# Shaping a minibinder interface, mutation by mutation

The target is 2-C-methyl-D-erythritol 4-phosphate cytidylyltransferase from the Terrabacteria group.

Target sequence: MVSVVLVMAGKGSRMNKNVNKVLLPLGQKLVFEHSLDTFKSLGCEVICVVSKDDYPMISERLKHVKFTFGGQTRQESVMNGLKECSGDYVLIHDAARPFISESVVREIISSYKLNEAILCHHNVKDTIKCFTNDGVSTLNRASLIAASTPQCASLEVLNEVYQKASNDAFVATDDLSLIERYRPDIKINYVLANEESFKITTPLDYELAKLIVEVKK

Starting binder: SFFGNWDPDDPASRRRAMRLARRLLRMVRAYRDDDDVDMVAVMRRALERARNDEEIDRFVARYTPRQAMFLRAAHFLFQFLSPEQRERFLREMQ

A model of the two together, with the target as the first chain:
């Protein structure tokens, strides 16, 4: 059985108007409900990790949804979600990516191995400059990927690496960098995410998302 | 397809497509990135050159995911425009 930790809480969830972007309207439902419905349609157990500040606004929508409350950081929020998982393999997904495709999720569910992790990613299209002690250089884009979500591993491994990070007070920028740090023996497999699965971070991203939904109707 | 299915023979689909295409053009005109790419010109070229899903897939491969999404949405909507609407929309992009 596969569980999904759907991250809706954490620092940086807000747009310029101090509104949690995953709670914005997007077609006939809220941003977070798009990926929630995709995971549920594929038979996943989904745990929504909701901030306490947001709960009063969406409590009616959560009546039929398994949820828990987040912490002060994304890392704490993921840890809280992991405690509620019943599956032995877990997908961690940002709710700000509403358009993860059914086909990408189905590929993960059909091919995962408990002792291996999976990182969803996009290709790097921008030129990346790296500043070093010897000056500036341009990185080879062919050797780079942009991390996306879902990020996936066994519940056992995720619990271990998150606990170790907590004990060390180490803060990672994503989930699988904890595996890189604490369980480098775990093989990481890479899955190209659909292009539509961009993260909504700016008002223009939200306008694009609204257009996508209107076109799909 | 990701964008769903519209009835190409329904006149309402043509009006909807034109309305959404103009909205998309306004968004693309507001779009800026560090590469100083004229996304309006890129979109016009994509619409003139890519005639099917395979051709648009190849055209967008060198662009960022966000840029690719603008181009794919335009390509999809353009399929539902009448010849007169297509010509008018291309003129509006100039």
């Amino acid at each position: 059985m596969v569980s999904v930790v759907l991250v809706m809480a954490g620092k940086g969830s807000r747009m310029n108007k101090n509104v949690n972007k995953v709670l914005l309207p997007l077609g006939q439902k809220l941003v977070f409900e798009h990926s929630l419905d995709t995971f549920k349609s594929l038979g996943c157990e989904v745990i929504c990790v909701v901030s306490k500040d947001d709960y009063p606004m969406i409590s009616e929508r959560l009546k039929h949804v398994k949820f828990t409350f987040g912490g002060q950081t994304r890392q704490e929020s993921v840890m809280n979600g992991l405690k509620e998982c019943s599956g032995d393999y877990v997908l961690i997904h940002d709710a700000a990516r509403p358009f993860i495709s059914e086909s990408v999720v189905r590929e993960i569910i059909s091919s995962y191995k408990l002792n291996e992790a999976i990182l969803c990613h996009h290709n790097v299209k921008d030129t990346i400059k790296c500043f070093t002690n010897d000056g500036v250089s341009t990185l080879n884009r062919a050797s780079l990927i942009a991390a996306s979500t879902p990020q996936c591993a066994s519940l056992e491994v995720l619990n271990e690496v998150y606990q170790k990070a907590s004990n060390d007070a180490f803060v990672a920028t994503d989930d699988l960098s904890l595996i890189e740090r604490y369980r480098p023996d775990i093989k990481i497999n890479y899955v190209l995410a659909n292009e539509e699965s961009f993260k909504i971070t700016t008002p223009l991203d939200y306008e694009l998302a609204k257009l996508i939904v209107e076109v799909k109707k | 397809s990701f964008f769903g299915n519209w009835d190409p023979d329904d006149p309402a689909s043509r009006r909807r497509a034109m309305r959404l295409a103009r909205r998309l053009l306004r968004m693309v005109r507001a779009y800026r990135d560090d590469d100083d790419v004229d996304m309006v010109a890129v979109m016009r070229r994509a619409l003139e050159r890519a005639r099917n899903d395979e051709e648009i897939d190849r055209f967008v491969a060198r662009y960022t995911p966000r840029q690719a999404m603008f181009l794919r949405a335009a390509h999809f909507l353009f399929q539902f425009l009448s010849p007169e609407q297509r010509e008018r929309f291309l003129r509006e992009m100039q």

Every structure and outcome here is a computed prediction, with nothing measured in a lab.

## Along the target's C-terminal helix

Q: What does G4E+W6M do in the binder's N-terminal loop?

A: It brings a predicted loss, so the starting design remains the incumbent. Binder W6 rests against target V215 and hydrogen-bonds to its backbone, while G4 has no steady contact. The variant cannot be placed with confidence. Losing the tryptophan ring or the glycine's flexibility could each be responsible.

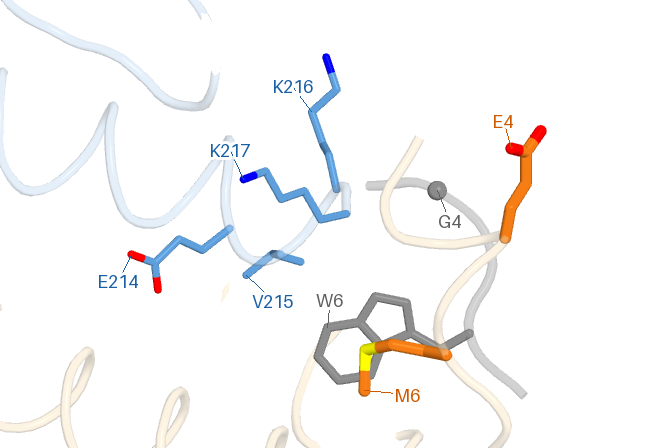
G4E+W6M is overlaid on the incumbent's pose, with old side chains gray, new ones orange and target E214, V215, K216 and K217 blue. The close-ups each come from a single predicted structure, whose polar contacts are dashed; a bond that most other predictions lack is treated as absent in the text.

Q: How does M27P fare in the binder's first helix?

A: This is a predicted loss and is dropped. Binder M27 lies against target E207, L208 and L211, and the variant has no reliable placement. Proline probably disrupts the helix as well as removing that packing.

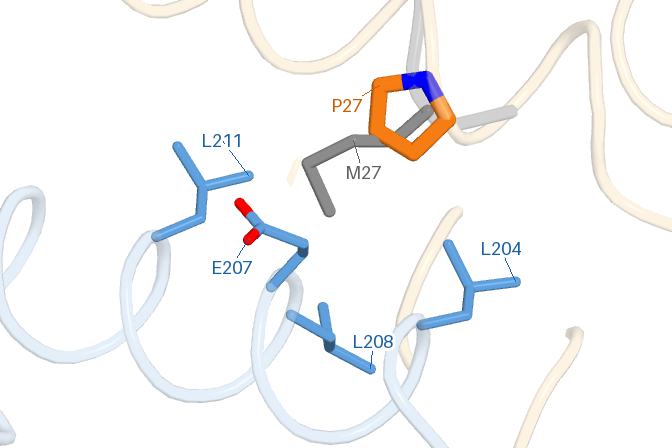
M27P is laid onto the incumbent's pose beside target L204, E207, L208 and L211.

## Around the target's acidic residues

Q: What follows from R32P+R72K, in a binder loop and the fourth helix?

A: A predicted gain makes this variant the incumbent. Binder R72 forms a salt bridge with target E195, whereas K72 pairs with both E195 and E196. Position 32 has no steady contact before or after. The added charge pairing is a plausible cause, though proline may also help by stiffening its loop.

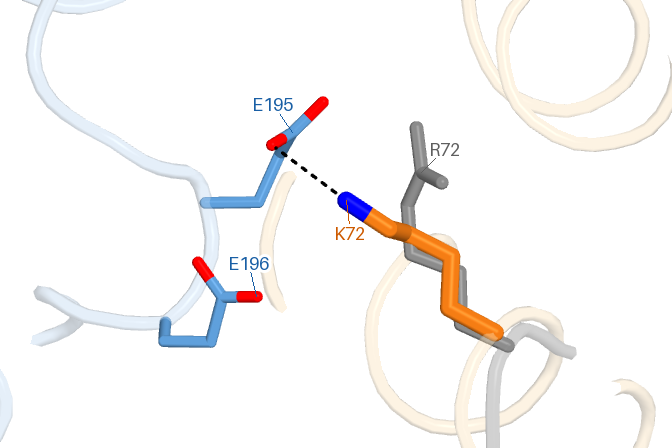
R72K appears with target E195 and E196.

Q: What about R66E, also in the binder's fourth helix?

A: The predicted loss is large, and the incumbent stays. Binder R66 makes a salt bridge with target D205, and with glutamate the binder's position becomes uncertain. The reversal likely turns attraction into repulsion between two acids.

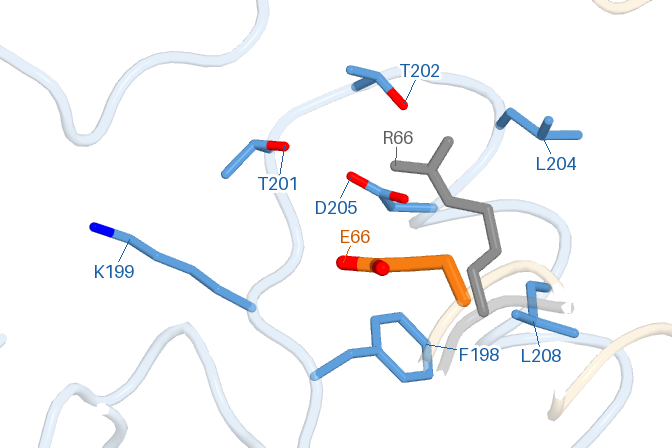
R66E is shown near target F198, L204, D205 and L208.

## Where the chain ends meet

Q: How does F2N affect the binder's N-terminal loop?

A: It is set aside as a predicted loss. Binder F2 nestles among target F99, E196, I212 and K216, but no dependable arrangement emerges with asparagine. A small polar amide is probably a poor substitute for a ring against these largely nonpolar surfaces.

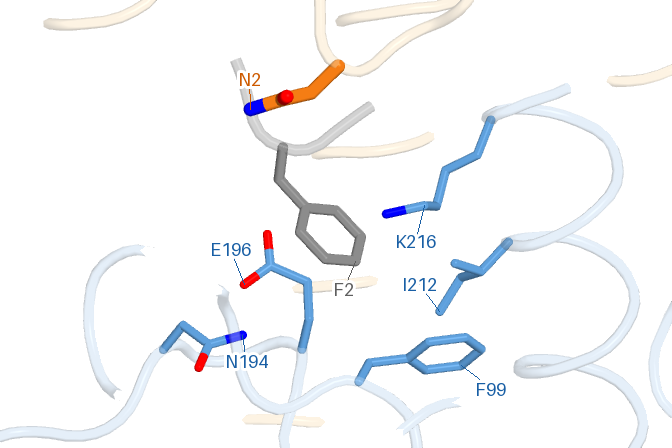
F2N is superimposed on the incumbent's pose among target F99, E196, I212 and K216.

Q: What happens with F3L+R16E, in that loop and the first helix?

A: A large predicted loss rules the pair out. Binder F3 touches target V215, and binder R16 hydrogen-bonds to the backbone of target E214 and K217. The variant's contacts are uncertain. Glutamate cannot donate those bonds and may repel E214, but its effect cannot be separated from that of F3L.

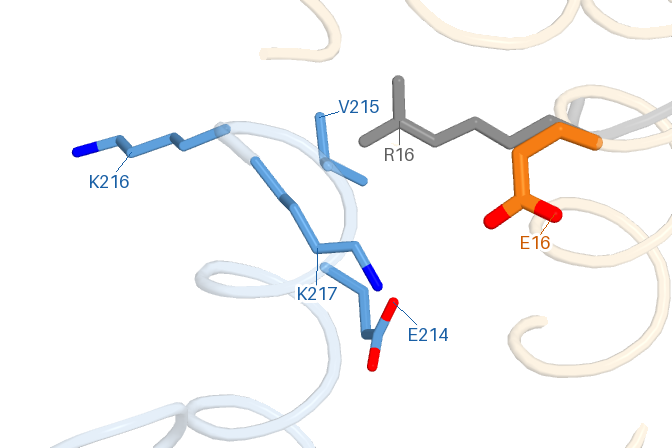
R16E is drawn with target E214, V215, K216 and K217.

## The target's leucine face and its surroundings

Q: What does F70I do in the binder's fourth helix?

A: It yields a predicted gain and is carried forward. Binder F70 contacts target L204 and L208, while I70 keeps only L208. Elsewhere, binder Y31 gains packing against target E207. The smaller hydrophobic side chain may let neighboring residues settle more comfortably.

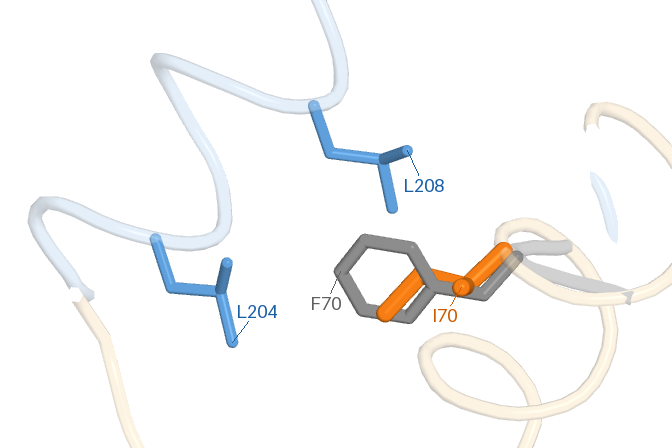
F70I sits beside target L204 and L208.

Q: How does the binder respond to F2E+R66Y?

A: With a large predicted loss, so neither mutation is kept. In the incumbent, F2 occupies its site by target F99 and I212, and R66 leans on target L204 while pairing with D205. The variant has no trustworthy placement. Both the ring at position 2 and the salt bridge are removed, and either could matter.

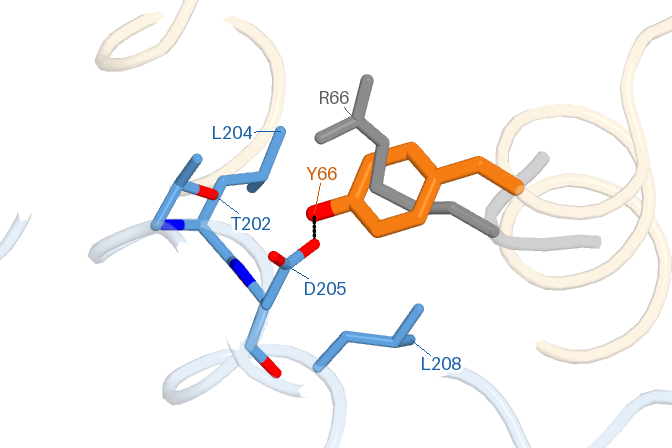
R66Y is shown with target T202, L204, D205 and L208.

Q: What comes of M27I in the binder's first helix?

A: The result is a predicted gain and a new incumbent. Binder M27 at this stage touches target L204, E207 and L208, whereas I27 meets E207 and L211. Isoleucine's compact shape may suit this face, and unlike proline it preserves the helix's backbone hydrogen bonding.

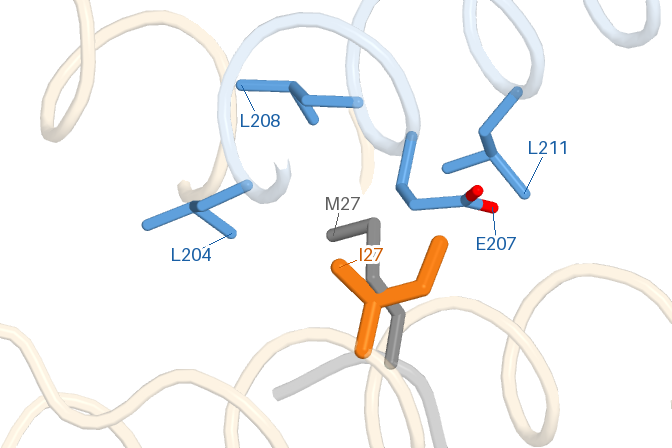
M27I faces target L204, E207, L208 and L211.

## Around the binder's third and fourth helices

Q: Where does E55D, in the third helix, leave the binder?

A: The prediction is about the same, and E55 stays. Neither acid makes steady contact with the target, which fits the lack of an effect.

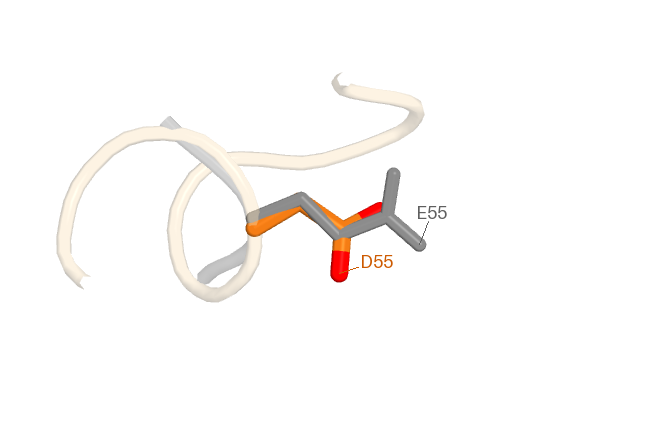
E55D is shown with no target residue close enough to draw.

Q: And F2W+V60N, in the binder's N-terminal loop and third helix?

A: The pair gives a predicted loss and is discarded. Binder W2 retains only target E196, giving up F99, I212 and K216. Binder position 60 goes from grazing target E195 to grazing K125, and binder A61 loses its backbone hydrogen bond to K125. Tryptophan may be too bulky for the site, although V60N could also contribute by disturbing its neighbor.

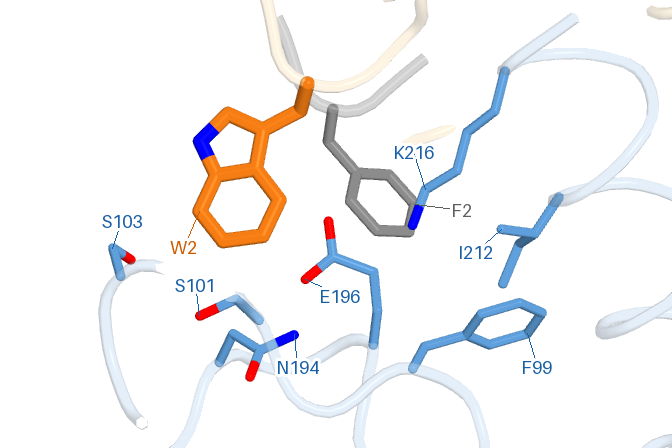
F2W appears among target F99, E196, I212 and K216.

Q: What is the effect of R62P+R66Q, in the binder's fourth helix and the loop before it?

A: Together they produce a predicted gain, and both join the incumbent. Binder position 62 only brushes target K125 either way. Binder Q66 trades arginine's salt bridge for a hydrogen bond to target D205, and packs against F198 and L208 instead of L204.

Farther away, binder G4 gains backbone-to-backbone hydrogen bonds with target V215 and K216, and binder A30 meets target L204. Binder L20 and Y31 lose their contacts with target V215 and P203, respectively. Neither mutation can take sole credit, but position 66 apparently needs no positive charge to partner D205.

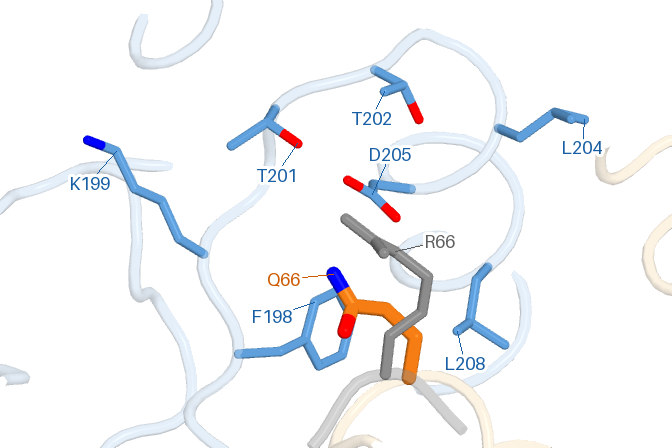
R66Q is drawn among target F198, L204, D205 and L208.

## In and beside the binder's loops

Q: What does N5P do in the binder's N-terminal loop?

A: It makes little predicted difference and is not adopted. Neither residue contacts the target steadily. Binder G4 loses its backbone bond to target V215, suggesting that this bond alone is dispensable.

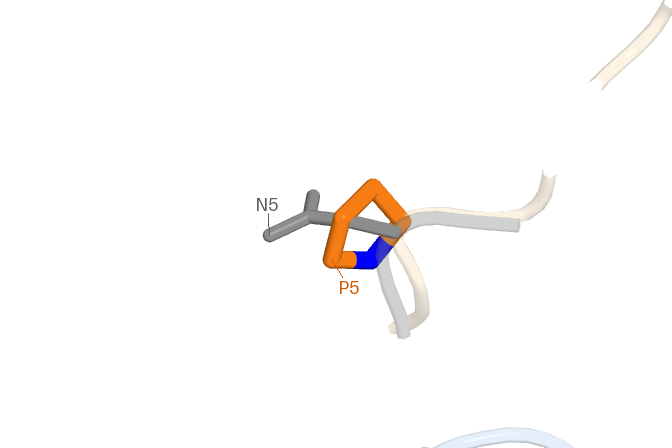
N5P is pictured without target residues, as none lies near enough.

Q: How does A61E fare in the binder's third helix?

A: The prediction holds level, so A61 remains. Both residues hydrogen-bond to target K125 through their backbone, and the new acid forms no steady salt bridge with that lysine.

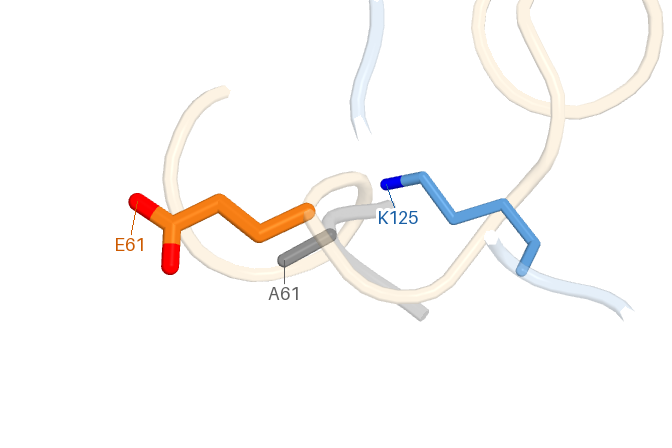
A61E is shown next to target K125.

Q: What about A61E+E87A, which adds a mutation in the binder's fifth helix?

A: There is essentially no predicted change, and the incumbent stands. Binder E61 keeps the backbone bond to target K125, while position 87 has no steady target contact with either side chain.

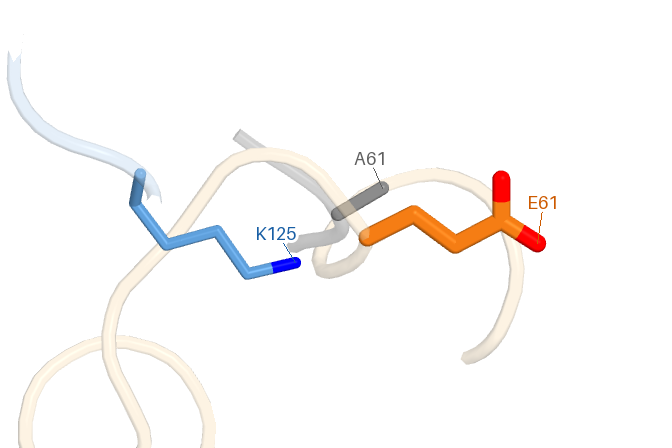
A61E from the paired variant appears with target K125.

Q: What does D34P+Q66T bring to a binder loop and the fourth helix?

A: It roughly ties with the incumbent and is not kept. Binder position 34 has no steady contact either way. Binder T66 still hydrogen-bonds to target D205, but rests on L204 instead of F198 and L208.

Elsewhere, binder G4 loses both backbone bonds, and binder I27 loses a contact it has by now with target L208. In exchange, binder F2 and R16 gain hydrogen bonds to target K216 and V215, respectively, and binder L20 meets target L211. These shifts may cancel out.

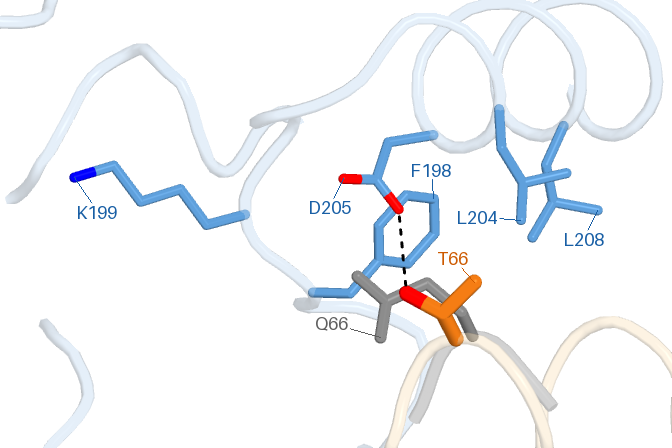
Q66T is shown near target F198, L204, D205 and L208.

## The interface as a whole

The best design carries M27I+R32P+R62P+R66Q+F70I+R72K, a large predicted gain over the start, with a confidently modelled interface.

Final binder: SFFGNWDPDDPASRRRAMRLARRLLRIVRAYPDDDDVDMVAVMRRALERARNDEEIDRFVAPYTPQQAMILKAAHFLFQFLSPEQRERFLREMQ

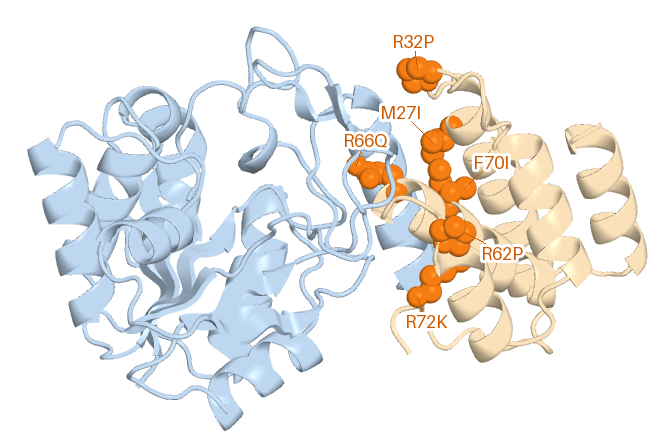
The final complex shows the target in pale blue and the binder in pale orange, with side chains that differ from the start as orange spheres.

The predictions favor hydrophobic cover along the target's C-terminal helix. Isoleucine suits binder positions 27 and 70, which between them meet target L208 and L211. Binder F3, W6, F76 and L77 gather around target V215, though none is tested alone. Phenylalanine is preferred at binder position 2, beside target F99 and I212.

Around that core, they favor partners for the target's acids: lysine at binder position 72 for E195 and E196, and a hydrogen-bond donor such as glutamine or threonine at position 66 for D205. Binder G4, W6 and R16 hold the target's terminal backbone and appear worth keeping.

The clearest things to avoid in the binder are proline at 27, asparagine at 2 and glutamate at 66. Glutamate at 16, tyrosine at 66, and glutamate or tryptophan at 2 are also suspect, although their predicted losses come only from paired mutations.